The site on the Pasteurellaceae phosphatase YniC posed a problem of packing. Much of it consists of prolines, alanines and aliphatic side chains, interspersed with a threonine, a tyrosine, a histidine and a few charged residues. A binder had to cover that nonpolar surface, spread over helices and loops, without stranding the polar groups away from water.

The target sequence was: MKFQAVIFDMDGVLIDSEPFWKQAGVEVFGQIGIPVSLQEMQELTGMPALGIVKTVYQRYQQMPVPVEEMVKRMNDCAISMILENKPLMPNVPETLEKLTALGCKLAVASASPRYLLEQITERCGIASYFQYLSSATELDYNKPHPQVYLHAAQQLGVESQACLGVEDSVLGMTAVKAASMRCAVIPAPVERKDPRWALADYQLEQLAQIPEICA

The starting minibinder was: MDFDTEDEYREYRRARDREVIENSVKKSEYLGDRIIEAKDKEEVKRIFKKLMKNFKRMMKFVERAKRREERDR

No binding measurements entered this work; all structures and outcomes were computed. The binder had 73 residues, so every residue numbered above that belongs to the target. Most of the starting interface came from the binder's second helix, through K41, V44, F48, M52, F55 and M58, while the first helix contributed V25 and I36.

The first trial made two substitutions in the second helix, F48→W/M52→S. F48 had rested against target T174, K177, A178 and L199, and M52 against A178. The predicted outcome was a steep decline in binding. Tryptophan kept the same partners, whereas serine made no lasting contact. The larger ring may have fitted poorly, or serine may have left A178 less covered; the pair could not be separated.

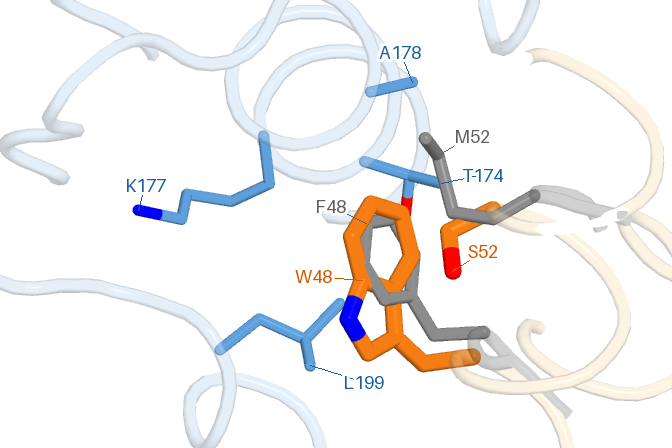
F48→W/M52→S is shown with old side chains in gray, new ones in orange, and target T174, K177, A178 and L199 in blue. Each close-up shows one of several predicted models, with close polar atoms joined by dashes; the text follows the consensus of the predictions, so the two can differ.

The starting sequence remained the working design for V44→I/F55→I. In the second helix, V44 had met target R196, A198 and L199, and F55 had spanned P144, H145, P146 and A178. This binder was expected to hold the target far less avidly. I44 lost A198, and I55 kept only H145 and P146. Both sites stayed hydrophobic, which suggested a problem of shape.

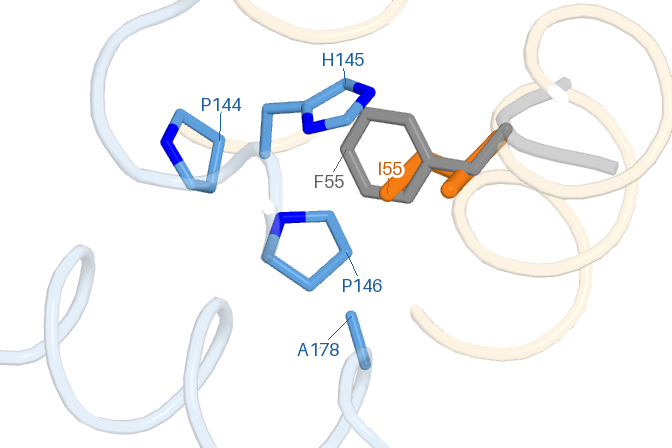
F55→I is shown beside target P144, H145, P146 and A178.

Trial 3 introduced K45→M/M58→V on the same helix. K45 had only grazed target A198 and L199, while M58 had lain against Y141 and H145. In the prediction, the variant performed far worse than the working design. M45 settled onto A198 and L199, but V58 merely brushed Y141. Valine probably lacked the reach of methionine, and the added packing at 45 did not rescue the pair.

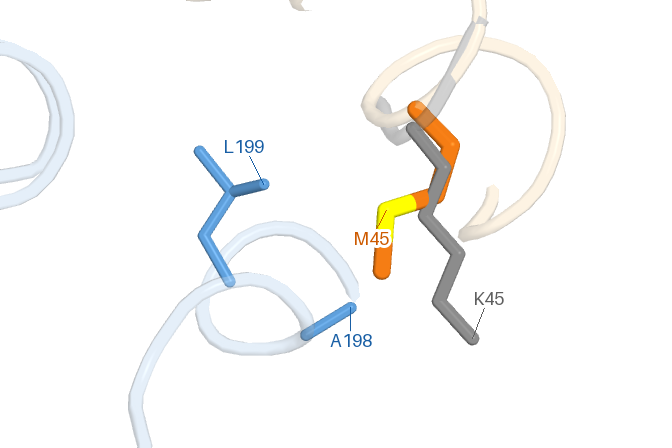
K45→M is shown beside target A198 and L199.

Trial 4 altered both helices with I36→L/L51→F. I36 had contacted target L171 and made a backbone hydrogen bond to R196; L51 had scarcely reached T174. The computed result was an improvement in binding, and this became the working design. L36 kept both interactions and added V170, while F51 lay across P144, T174 and A178. Meanwhile F55 gave up P144 and A178, and M58 gave up Y141. A broad ring plausibly suited these small target side chains, though the leucine could equally have supplied the gain.

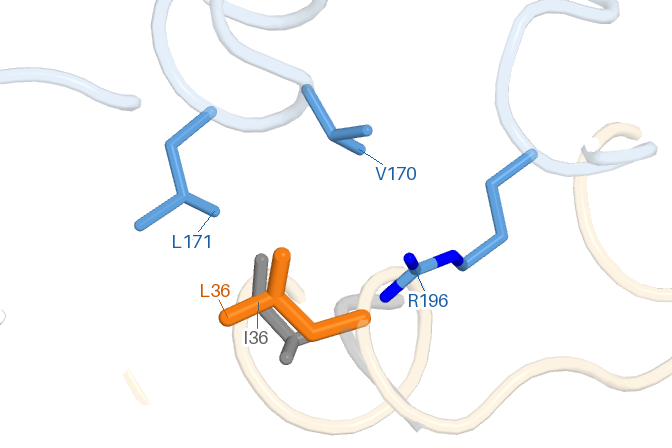
I36→L is shown with target V170, L171 and R196.

Next came G32→L/A38→K. G32, in the first helix, had been at the edge of contact with target P144 and L171, as had the loop residue A38 with R196. The variant was predicted to bind much less avidly than the working design. It could not be placed reliably on the target, so no contacts explained the loss. Repulsion between the new lysine and R196 was one possibility, an awkward leucine fit another.

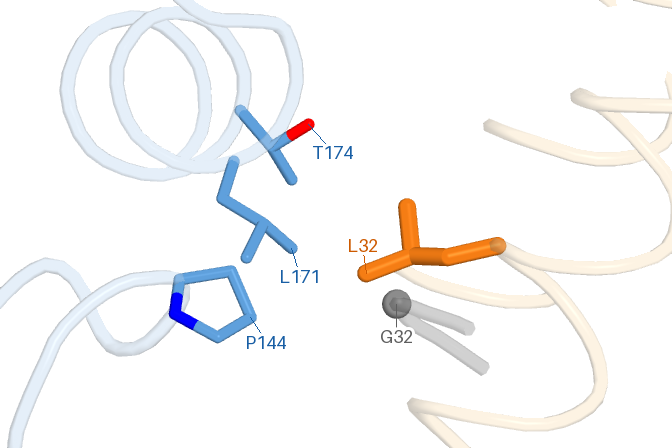
G32→L is shown near target P144, L171 and T174.

In trial 6, V25→E/F51→W replaced a first-helix valine that touched target Y141 and the phenylalanine covering P144, T174 and A178. As modelled, it fared far worse than the working design. E25 still met Y141, but W51 retained only A178; V44 also lost A198, and M58 lost H145. The indole may have been too bulky to seat as phenylalanine had, although a cost from the new charge could not be excluded.

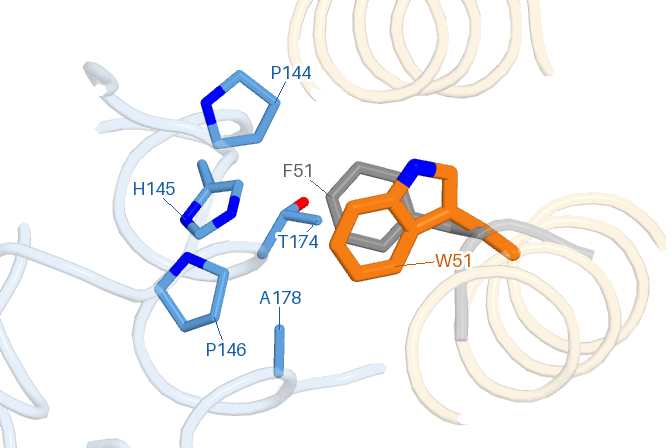
F51→W is shown with target P144, H145, P146, T174 and A178.

Trial 7 changed the first helix by V25→L/I35→D. V25 had leaned on target Y141, and I35 had skimmed V170, T174 and R196. The outcome was a large fall in predicted binding, and no dependable bound arrangement emerged. Aspartate is costly to desolvate and a poor helix former, which made it a reasonable suspect, but there were no contacts to confirm this.

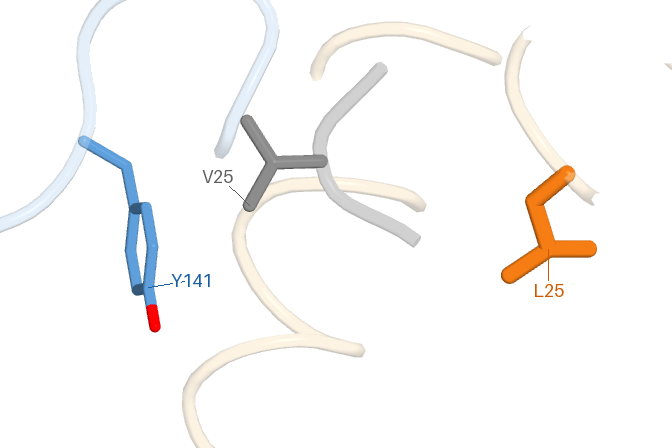
V25→L is shown near target Y141, with the variant laid onto the earlier design's pose.

Trial 8, I21→L/K45→A, involved a light contact on each helix: I21 with target Y141, and K45 with A198 and L199. The resulting binder was expected to bind less avidly than the working design. L21 still only grazed Y141, A45 had no persistent partner, and M58 came off H145. The lysine may have contributed more than its slight contact implied, though the structure offered no clear explanation.

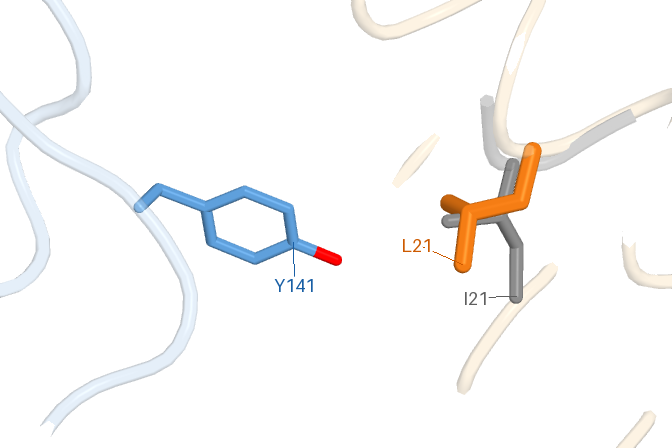
I21→L is shown beside target Y141.

Trial 9 returned to the second helix with V44→T/F55→A. V44 had sat against target R196, A198 and L199, and F55 against H145 and P146. This variant's predicted performance fell below the working design's. T44 lost A198, A55 kept only P146, and M58 lost H145, although binder M59 picked up L150. A hydroxyl in a nonpolar contact and the uncovering of H145 were both likely costs.

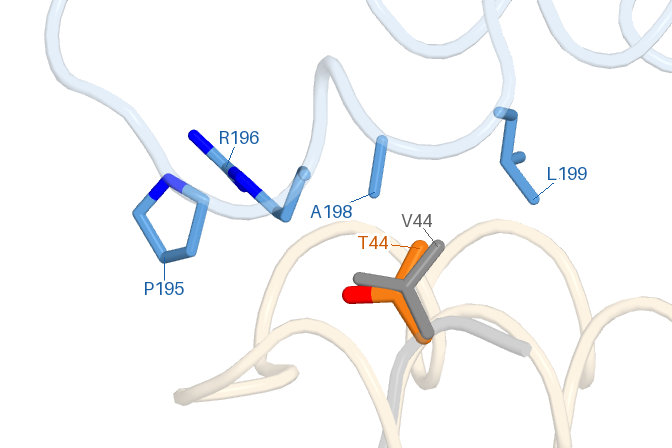
V44→T is shown with target P195, R196, A198 and L199.

The substitutions in trial 10 were L36→V/K41→L. L36 had engaged target V170 and L171 while its backbone bonded to R196, and K41, on the second helix, had lain along P195 and A198. Computed binding declined sharply. With no trustworthy placement of the binder, the cause stayed open. The shorter, β-branched valine might have disturbed the helix around the hydrogen bond, or leucine might have failed to mimic lysine's long, flexible chain.

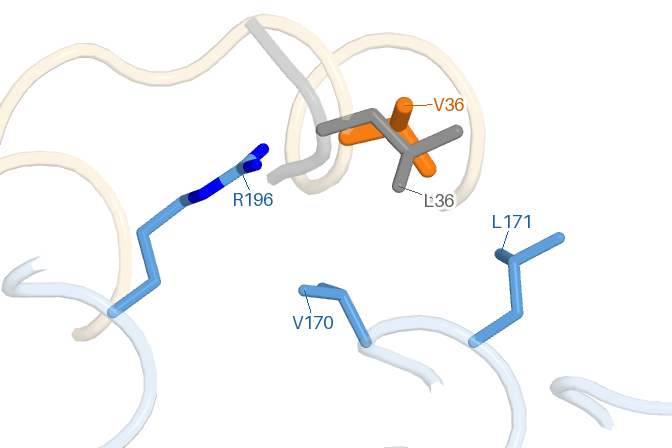
L36→V is shown with target V170, L171 and R196.

Trial 11 combined G32→F/F55→L. The glycine had made only glancing contact with target P144 and L171, and F55 had covered H145 and P146. This binder was predicted to bind more avidly, and it replaced the working design. F32 reached from the first helix to P144, V170, L171 and T174, while L55 preserved both of its predecessor's contacts. Around them, L36 released L171, F51 released A178, and M58 traded H145 for Y141. The new ring probably filled nonpolar space that glycine had left vacant, although neither substitution was tested alone.

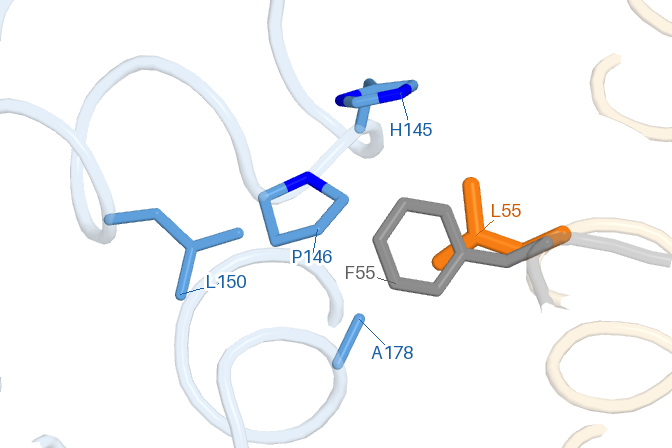
F55→L is shown with target H145, P146, L150 and A178.

Trial 12 brought in I35→W/F48→L. I35 had lightly touched target V170, T174 and R196, whereas F48 had been seated on T174, K177, A178 and L199. In the calculation, the variant did far worse than the working design, and it gave no convincing complex. Tryptophan could have crowded the interface, or leucine could have underfilled the phenylalanine's place.

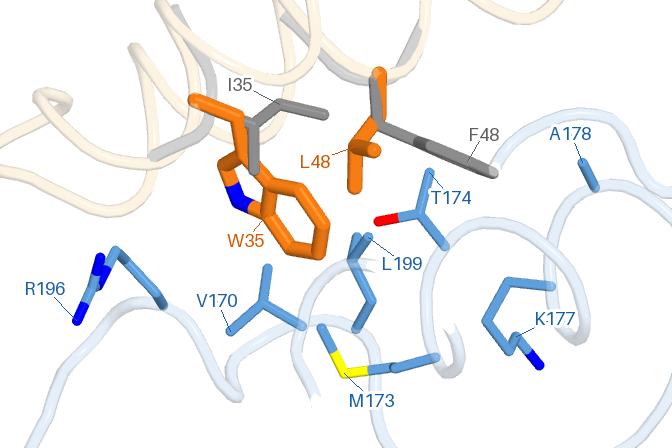
I35→W/F48→L is shown laid onto the earlier design's pose, near target V170, T174, K177, A178, R196 and L199.

Trial 13 made the changes D4→E/K45→R. D4, in a loop, had no stable contact with the target, and K45 had just brushed A198 and L199. Predicted binding was essentially unchanged, and the working design was kept. E4 remained unengaged and R45 brushed the same pair, as seemed reasonable for charge-preserving substitutions outside the main packing.

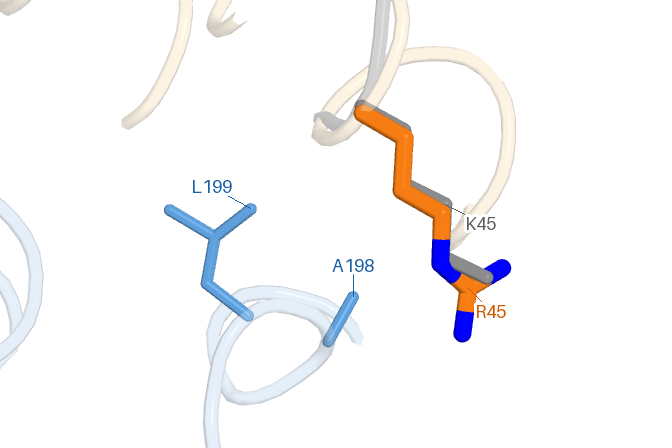
K45→R is shown beside target A198 and L199.

Trial 14 was I35→V/F48→Y, again replacing the isoleucine that bordered target V170, T174 and R196 and the ring on T174, K177, A178 and L199. The expectation from modelling was much weaker binding than the working design's. The binder's position was too uncertain to read contacts from. Tyrosine's hydroxyl may have been buried without a partner, or trimming I35 may have loosened the support for neighbouring interface residues.

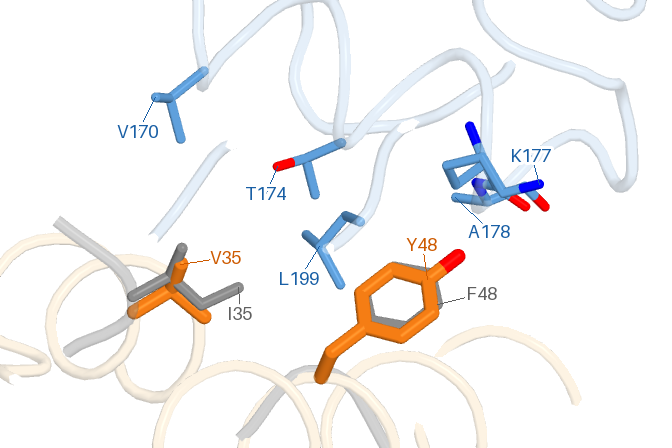
I35→V/F48→Y is shown with target V170, T174, K177, A178 and L199.

In trial 15, I35→L/L55→A changed that same lightly engaged isoleucine and the leucine lying on target H145 and P146. The variant was computed to perform far below the working design. L35 stayed marginal, now also skimming L199, and A55 hardly reached P146. F51 gained A178, M52 gained S180 and M58 gained H145, while V44 lost A198. The binder seemed to have shifted, and as in trial 9, alanine at 55 was probably too small to cover the histidine and proline.

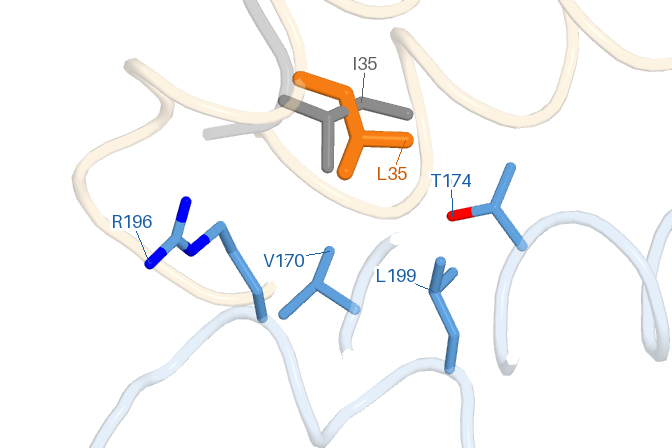
I35→L is shown with target V170, T174, R196 and L199.

Trial 16 applied V44→A/M58→E to the second helix, where V44 had contacted target R196, A198 and L199, and M58 had contacted Y141. The predicted effect was a decline in binding. A44 kept only R196, with K45 moving onto A198 and L199, and E58 only skirted Y141 and H145. Both substitutions gave up nonpolar packing, which the lysine apparently could not make good.

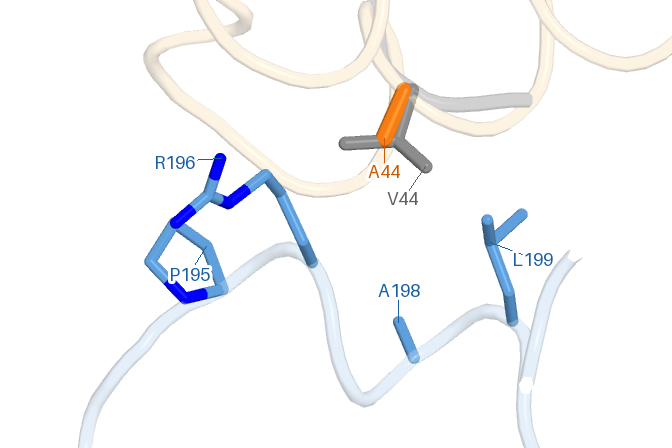
V44→A is shown with target P195, R196, A198 and L199.

The best design overall was that of trial 11, carrying G32→F/I36→L/L51→F/F55→L. It was predicted to bind better than the start, with a confidently modelled interface.

Its sequence was: MDFDTEDEYREYRRARDREVIENSVKKSEYLFDRILEAKDKEEVKRIFKKFMKNLKRMMKFVERAKRREERDR

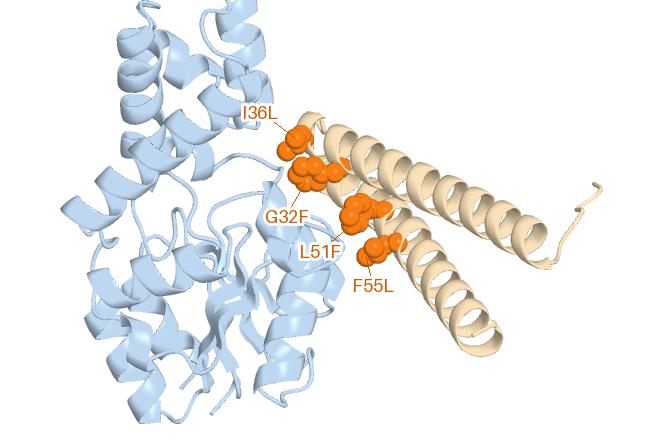
The whole final complex is shown with the target in pale blue, the binder in pale orange, and side chains that differ from the start as orange spheres.

Taken together, the predictions favored closely sized hydrophobic side chains from both binder helices. Phenylalanines surrounded target T174, with F32 also covering P144, V170 and L171, F48 covering K177, A178 and L199, and F51 meeting P144. Leucine suited position 36, against V170 with its backbone bonded to R196, and position 55, against H145 and P146. Valine at 44 and the long chain of K41 served the target loop from P195 to L199, while methionines at 52 and 58 reached A178 and Y141, respectively.

The predictions disfavored variants with tryptophan at 48 or 51, leucine or tyrosine at 48, alanine or isoleucine at 55, or short or polar replacements for those methionines. Every variant that altered V44 or I35 also lost ground, even though I35 hardly met the target. Because substitutions always came in pairs, these preferences remained inferences, but they pointed toward filling uncovered nonpolar surface while preserving the fit of the side chains already seated.